Q: What surface does the binder cover on this target, a TonB C-terminal domain-containing protein from Bacteroidota?
Target sequence: MKRLLFINIFLWQIVNLFAQISETKPFTICDEKNIYSVDNYQLRAVLKDIKEPKSTPEYEGGTLEIRRYFDKITLDHSENSEQVFRSYISFIVNCEGQVGNYNILGNQPDSLRVLEEKIIEKLKKMPNLWSIAENKGNKVDCYQVLVFTVLNGTFTNIFYK
Starting binder sequence: SRLEELEELERKLNKLQAEFNADKDAIKATGKPMTDAQQEKFFDQQVFVSEARQIIEIAKAKL

A model of the two together, with the target as the first chain:
Amino acid sequence: MKRLLFINIFLWQIVNLFAQISETKPFTICDEKNIYSVDNYQLRAVLKDIKEPKSTPEYEGGTLEIRRYFDKITLDHSENSEQVFRSYISFIVNCEGQVGNYNILGNQPDSLRVLEEKIIEKLKKMPNLWSIAENKGNKVDCYQVLVFTVLNGTFTNIFYK
Amino acid sequence: SRLEELEELERKLNKLQAEFNADKDAIKATGKPMTDAQQEKFFDQQVFVSEARQIIEIAKAKL
């Protein structure tokens, strides 16, 4: 009797763990027809299908909170020369609030590209506090870009493109 | 079709990329160092092309 009750409690805990895992869905693109992006006027001159949503993905507490996360991070750098660079990192906040499709924009030397890949690794570990873009009352996928400025391994600024 | 439209946009983007590269190569062929303004312009052009290419890839993934 007590052994069966204990087994049921244990099985319930396992089921809840599987339910947690099953609820973590892979990143997907939701809207089949529309592409939403912020600050896209130059892109619209070339790619006429791009739309700007009524509300855009924003990190809770603003870019100050993103900077606080990155304040704890120091990138590799040489003590014998000044390292200064600007990195553009793109990603999608989808209609379900998932963040994915991280990419480095532009063309940097291999040594800087390695550092930009580290920035993406840290972004993937940053708490997902992104708002979901909306257009006409509907949640939509939206392309977002963060710009990182780095001086000798230290992040001096982080802002939306 | 949607795929044909996206492939046409991709071809236009590739042509634009080639024009940017040709402008950069023409400056390099002078033998003079690029100015800071020229370097910034070419970097910004690469960011723009990268962004447009990523958006085309996103649209293709929805097919």
């Amino acid at each position: 009797m007590k052994r069966l009750l204990f087994i049921n409690i244990f099985l319930w805990q396992i089921v809840n763990l599987f339910a947690q895992i099953s609820e973590t869905k892979p990143f997907t693109i939701c809207d089949e027809k529309n592409i939403y992006s912020v600050d896209n006027y130059q892109l619209r001159a070339v790619l006429k299908d791009i739309k700007e949503p009524k509300s855009t993905p924003e990190y809770e507490g603003g870019t100050l909170e993103i900077r606080r996360y990155f304040d704890k991070i120091t990138l590799d750098h040489s003590e014998n020369s000044e390292q200064v660079f600007r990195s553009y990192i793109s990603f999608i906040v989808n209609c379900e609030g998932q963040v994915g499709n991280y990419n480095i924009l532009g063309n940097q030397p291999d040594s800087l590209r390695v550092l930009e890949e580290k920035i993406i690794e840290k972004l993937k570990k940053m708490p997902n506090l992104w708002s979901i873009a909306e257009n006409k009352g509907n949640k939509v996928d939206c392309y977002q870009v963060l710009v990182f400025t780095v001086l000798n391994g230290t992040f001096t600024n982080i802002f939306y493109k | 079709s949607r795929l044909e439209e996206l492939e046409e946009l991709e071809r236009k983007l590739n042509k634009l990329q080639a024009e940017f590269n040709a402008d950069k190569d023409a400056i390099k062929a002078t033998g003079k160092p690029m100015t800071d303004a020229q370097q910034e312009k070419f970097f910004d052009q690469q960011v723009f092309v990268s962004e447009a290419r990523q958006i085309i890839e996103i649209a293709k993934a929805k097919l």

A: It covers a face of strands, including the target's Tyr88, Leu105 and Tyr143, along with a neighbouring helical stretch carrying Leu43 and Val46 and the surrounding loops. The binder is a 63-residue minibinder whose second helix makes most of the contacts. All structures and outcomes here are computed, not measured.

Q: Taking the starting binder as the reference, is predicted binding lower or higher after Glu51Tyr + Gln54Met?

A: Much lower, with no reliable pose. In the reference, the binder's Glu51 forms a salt bridge with the target's Lys161, and the binder's Gln54 hydrogen-bonds to the target's Asn103. The changes replace both with more hydrophobic side chains, but their effects cannot be separated.

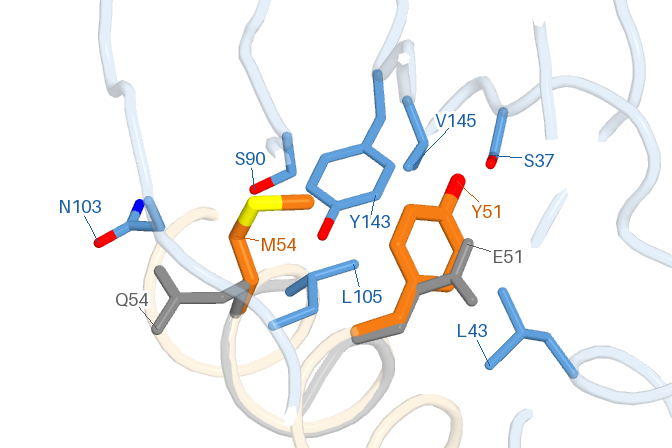
Glu51Tyr + Gln54Met on the reference pose near the target's Asn103, Leu105 and Tyr143, with old side chains gray, new ones orange and target residues blue. Throughout, dashed lines are the polar contacts of just the one model drawn; the discussion ignores those that don't recur across predictions.

Q: Would the Ala52Phe variant bind better or worse than the reference?

A: Far worse, by prediction. The binder's Ala52 only grazes the target's Leu43 and Leu47. With phenylalanine the model finds no convincing arrangement, perhaps because a rigid ring is too bulky for that gap.

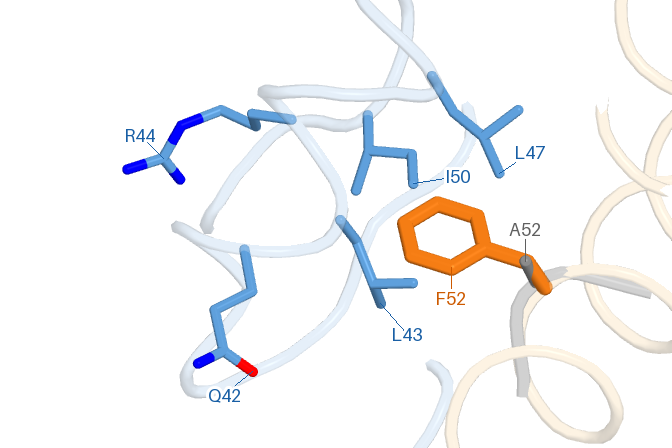
Ala52Phe on the reference pose, beside the target's Leu43 and Leu47.

Q: How does Val47Ile + Lys62Arg affect recognition of the target?

A: Predicted recognition improves, and this variant becomes the reference. The binder's Ile47 rests on the target's Tyr88 and Leu105 as valine did, with an extra carbon that may fill the space better. Like lysine, Arg62 pairs with the target's Asp141 and hydrogen-bonds to its Asp31 backbone. It gains packing on the target's Ile35 while losing contact with Glu32 and Asn34. Elsewhere, the binder's Asp44 loses its salt bridge to the target's Arg86, and the binder's Gln54 trades a hydrogen bond with Asn103 for one with Ser90. The credit belongs to the pair of changes.

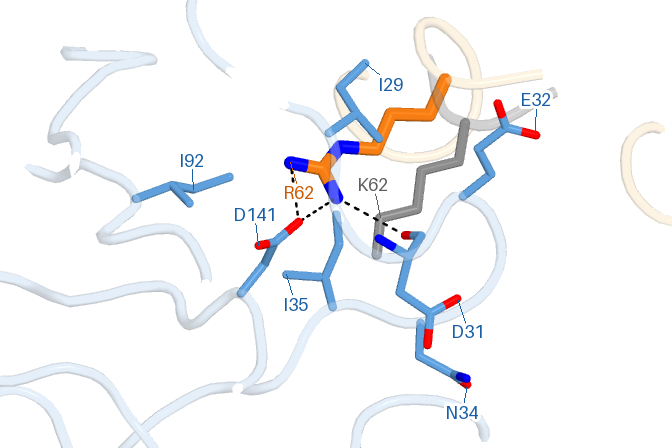
Lys62Arg among the target's Ile29, Asp31, Ile35 and Asp141.

Q: Does Ala52Ser + Gln54Arg lower or raise binding?

A: It lowers predicted binding sharply. Ser52 gives up alanine's contact with the target's Leu47 and only brushes Leu43. Arg54 still lies against the target's Asn103, but glutamine's hydrogen bonds to Ser90 and Tyr143 are gone, as is its packing on Leu105. Either change could be responsible.

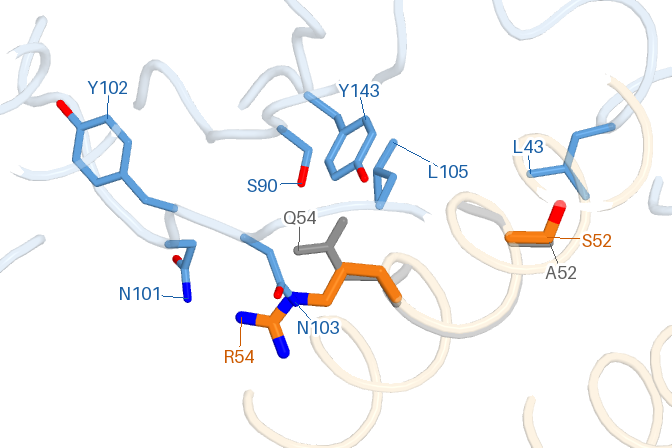
Ala52Ser + Gln54Arg near the target's Leu43, Ser90, Asn103 and Tyr143.

Q: Would Ile47Lys + Ser50Asn do better or worse than the reference?

A: It is expected to do far worse, and its placement is uncertain. The binder's Ile47 and Ser50 both lie against the target's Leu105, and the serine hydrogen-bonds to the target's Gly106 backbone. A charge on this hydrophobic patch could be costly, as could a larger side chain so near the backbone.

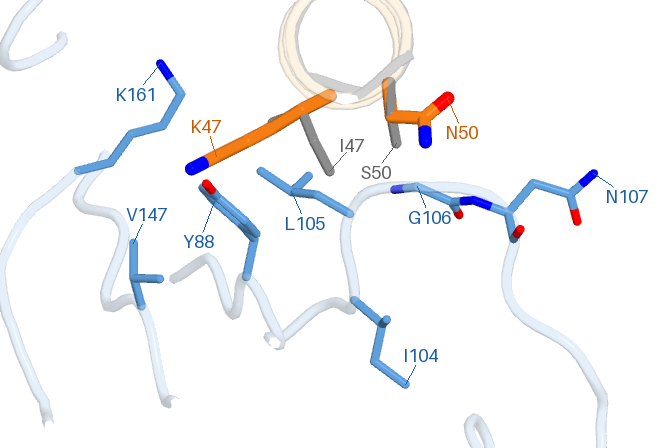
Ile47Lys + Ser50Asn on the reference pose, near the target's Tyr88, Leu105 and Gly106.

Q: What does Phe43Trp do to recognition?

A: It looks essentially the same in the prediction. The binder's Phe43 lies against the target's Arg86 and Tyr88. Tryptophan keeps Tyr88 and exchanges Arg86 for Gln108, so either ring seems to serve. Phenylalanine stays.

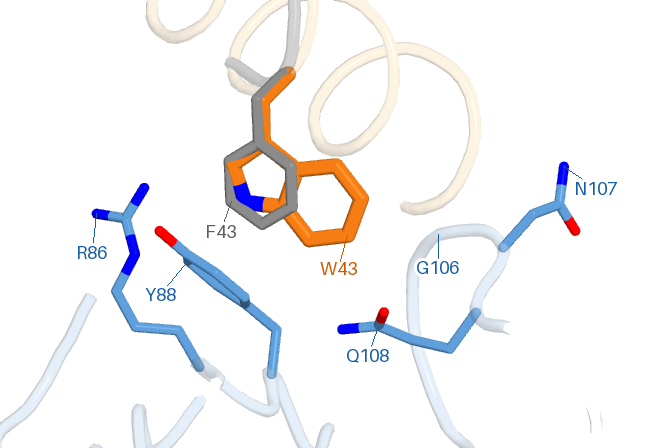
Phe43Trp with the target's Arg86, Tyr88 and Gln108.

Q: Is binding lower or higher after Ala52Leu?

A: Neither; the computed result is about level, and alanine stays. The binder's Leu52 contacts the target's Leu43 and Val46 in place of Leu47, while the binder's Phe48 loses its hold on Val46. Leucine may fit where phenylalanine does not because it is smaller and more flexible, but it seems mainly to redistribute the packing.

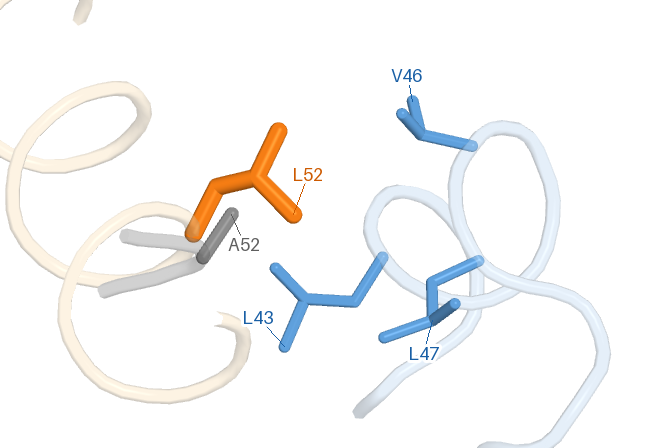
Ala52Leu beside the target's Leu43, Val46 and Leu47.

Q: Would Ile47Gln + Gln54Leu bind better or worse than the reference?

A: Far worse in the model, which cannot place it with confidence. Gln47 puts a polar amide where isoleucine meets the target's Tyr88 and Leu105. Leu54 cannot make glutamine's hydrogen bonds to the target's Ser90 and Tyr143. Both are plausible costs.

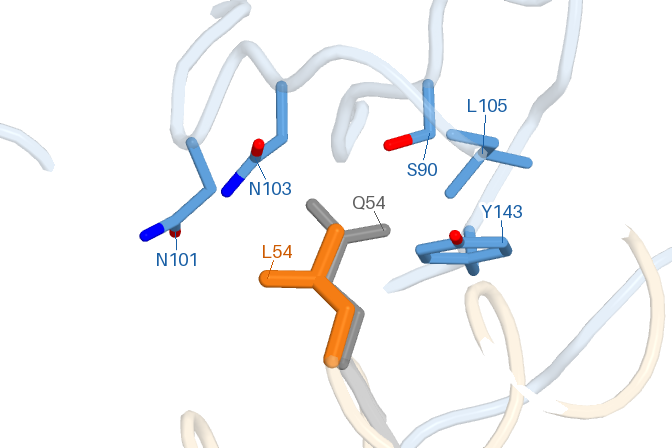
Gln54Leu on the reference pose, near the target's Ser90, Asn103 and Tyr143.

Q: Can you explain the effect of Leu16Phe + Ile47Met on recognition?

A: Predicted recognition suffers badly, and no dependable pose emerges. The binder's Leu16, on the first helix, hardly reaches the target's Val46, so a ring there might disturb the binder's own packing. Methionine keeps position 47 hydrophobic but lacks isoleucine's branched shape, which may matter against the target's Tyr88 and Leu105.

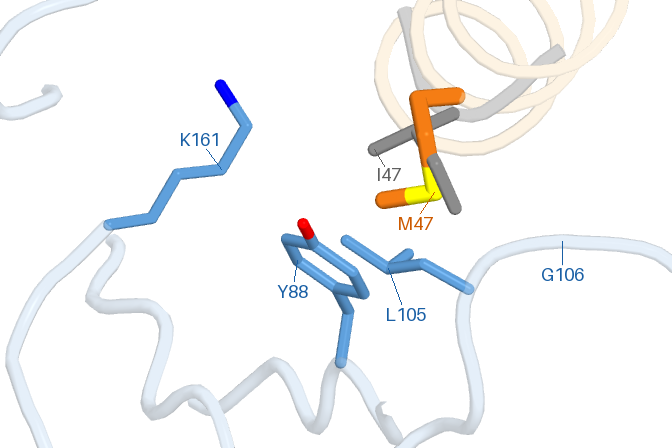
Ile47Met with the target's Tyr88, Leu105 and Lys161.

Q: Is binding lower or higher with Leu9Gln?

A: It is predicted to be higher, and Gln9 joins the reference. On the binder's first helix, glutamine lies against the target's Leu47 just as leucine does, so the contacts do not explain the gain. Possibly a polar tip suits a spot near the target's charged Lys48 and Asp49.

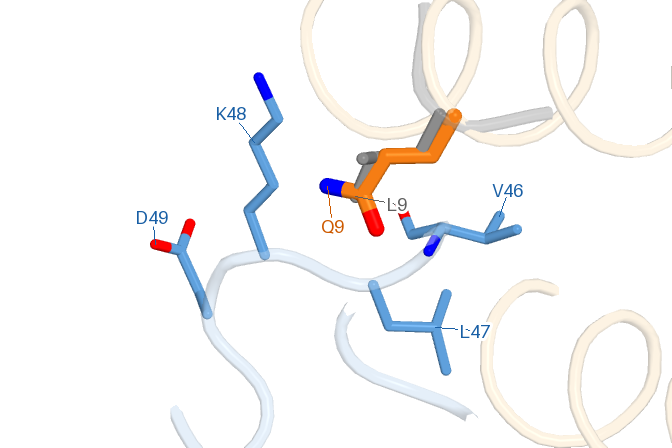
Leu9Gln near the target's Val46, Leu47, Lys48 and Asp49.

Q: Would Gln46Asn fare better or worse than the reference?

A: Neither; the prediction is about the same. The binder's Gln46 touches the target's Gly106 and Asn107 and hydrogen-bonds to the latter's backbone. The shorter asparagine reaches only Gly106, which suggests that the bond contributes little. Glutamine is kept.

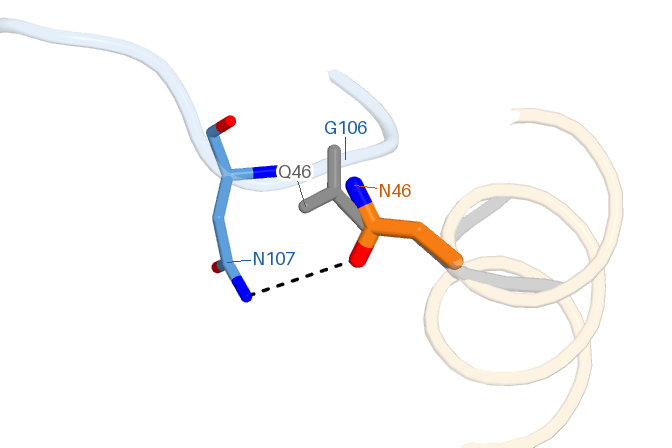
Gln46Asn beside the target's Gly106 and Asn107.

Q: How is recognition affected by Ala52Asp?

A: It suffers severely in the model, leaving no trustworthy pose. Alanine sits at the edge of contact with the target's Leu43 and Leu47. Aspartate would bring a charge next to those hydrophobic side chains, probably shedding water with no partner to compensate.

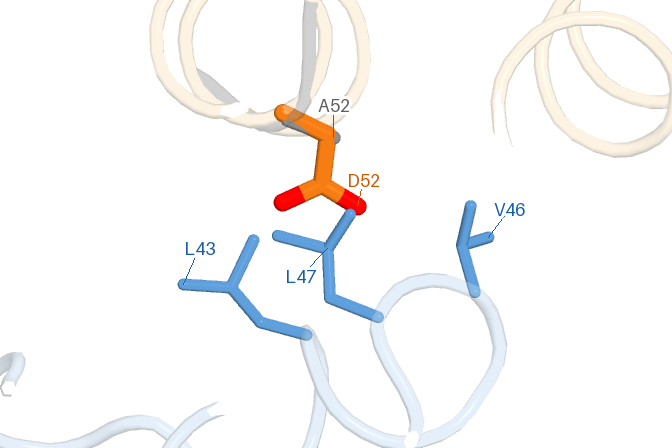
Ala52Asp on the reference pose, near the target's Leu43, Val46 and Leu47.

Q: Does binding go down or up after Glu51Asn + Gln54His?

A: Neither; predicted binding is essentially unchanged, so the reference stands. The binder's Asn51 loses the salt bridge to the target's Lys161, but stays against Leu43 and Leu105 and hydrogen-bonds to Tyr143. His54 keeps glutamine's packing on the target's Asn103 and Tyr143, and adds hydrogen bonds to Ser90 and Tyr143. These new bonds may offset the lost charge pair.

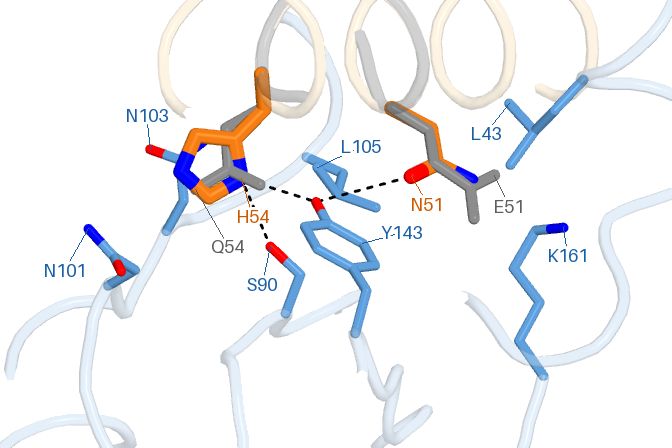
Glu51Asn + Gln54His among the target's Ser90, Asn103, Tyr143 and Lys161.

Q: Would Gln46Asn + Ile47Pro bind better or worse than the reference?

A: Far worse, according to the prediction, and in a different pose. Position 47 leaves the target's Tyr88, Leu105 and Lys161 for Gly106, Asn107 and Gln108. The binder's Asn46 now hydrogen-bonds to the target's Tyr88, away from the loop that glutamine touches. Since Gln46Asn alone is neutral, proline is the likely cause: it lacks the backbone NH that a helix needs.

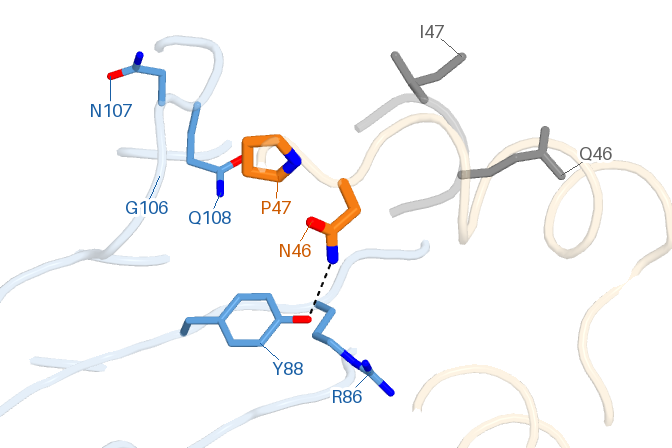
Gln46Asn + Ile47Pro near the target's Tyr88, Gly106 and Asn107, with the old binder overlaid on the variant's pose.

Q: What happens to recognition with Ile56Leu + Arg62Lys?

A: Predicted recognition falls steeply, and the pose is unresolved. In the reference, the binder's Ile56 rests on the target's Leu47, and Arg62 pairs with the target's Asp141. Lysine makes that same salt bridge in the starting binder, which casts some suspicion on Leu56, but neither change is isolated.

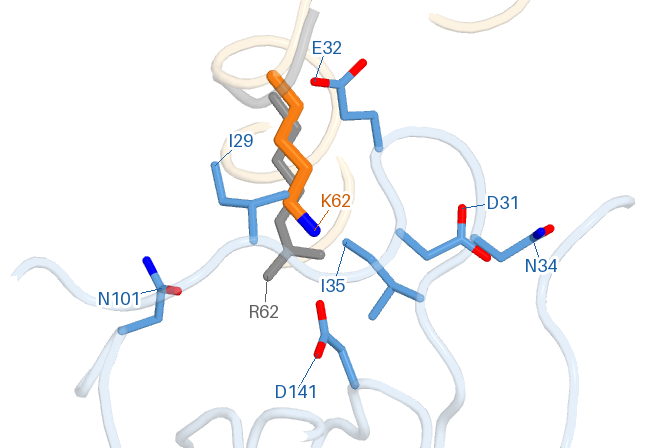
Arg62Lys on the reference pose, near the target's Ile29, Asp31 and Asp141.

Q: Is binding lower or higher after Phe43Met + Ala52Asp?

A: Much lower by prediction, with no credible pose. Met43 removes the ring that lies against the target's Arg86 and Tyr88, while Asp52 again puts a charge beside the target's Leu43 and Leu47. Ala52Asp alone causes a comparable drop, so this says little about methionine.

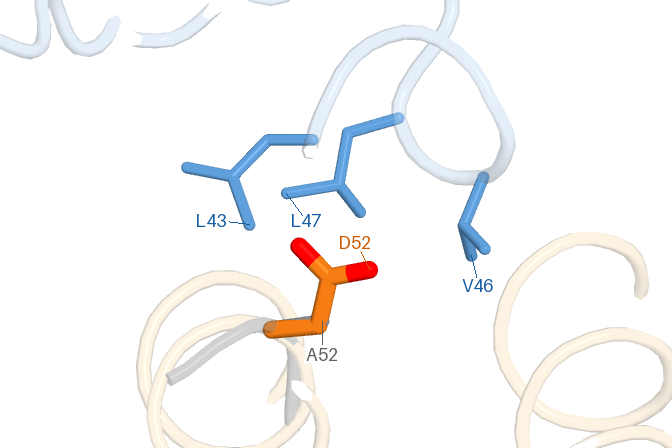
Ala52Asp overlaid on the reference pose, with the target's Leu43, Val46 and Leu47.

Q: Would the Gln54Lys variant bind better or worse than the reference?

A: Neither; it is expected to bind about equally, and glutamine stays. Lysine keeps contact with the target's Asn103 and loses Tyr143. The position evidently tolerates a positive charge, so charge alone is unlikely to explain the earlier variant containing Arg54.

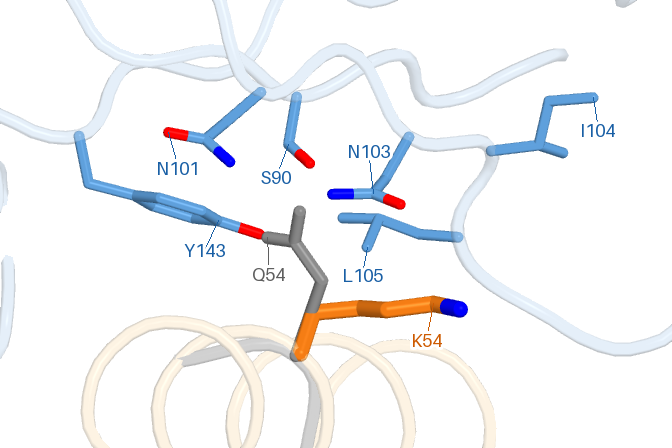
Gln54Lys near the target's Ser90, Asn103 and Tyr143.

Q: How does Ala37Glu + Arg62Gly affect recognition?

A: Predicted recognition suffers. Binder position 37 has no lasting contact with the target as either residue. Gly62 merely skims the target's Glu32, losing arginine's salt bridge to Asp141, its hydrogen bond to the Asp31 backbone and its packing on Ile29 and Ile35. The binder's Ile58 also lets go of the target's Ile92 and Asn101. These losses point to glycine, though Glu37 is not tested alone.

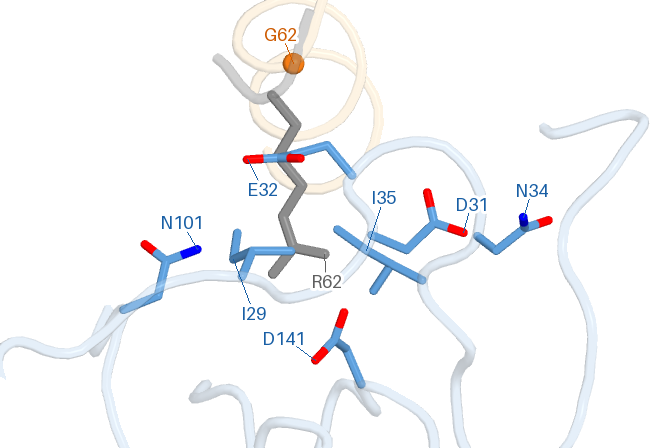
Arg62Gly near the target's Ile29, Asp31, Ile35 and Asp141.

Q: Which design is best overall?

A: The one carrying Leu9Gln + Val47Ile + Lys62Arg. It is predicted to bind far better than the starting binder, with a confidently modelled interface.
Final binder sequence: SRLEELEEQERKLNKLQAEFNADKDAIKATGKPMTDAQQEKFFDQQIFVSEARQIIEIAKARL

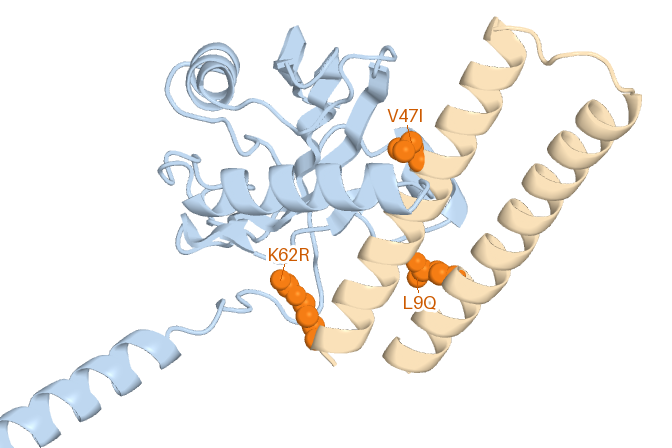
The whole final complex, with the target pale blue, the binder pale orange and side chains that differ from the start as orange spheres.

Q: What does this target want from a binder?

A: The predictions favor a helix that lays hydrophobic side chains across the strands and the adjoining helical stretch. Binder position 43 takes an aromatic ring against the target's Tyr88, and position 47 a branched side chain, isoleucine in the best design, against Tyr88 and Leu105. The binder's Phe48, Ile55, Ile56 and Ile58 complete the packing, though none is varied alone.

Polar side chains are favored between and around these. The binder's Ser50 bonds to the target's Gly106 backbone, while positions 51 and 54 accept glutamate with glutamine or lysine, or asparagine with histidine. Position 62 suits a long, positive side chain reaching the target's Asp141, arginine in the best design. On the first helix, glutamine is preferred to leucine at position 9.

The predictions argue against phenylalanine or aspartate at position 52, where alanine or leucine fits, and against proline at 47. On the weaker evidence of paired changes, they also discourage lysine, glutamine or methionine at 47, hydrophobic replacements at 51 and 54, leucine at 56 and glycine at 62.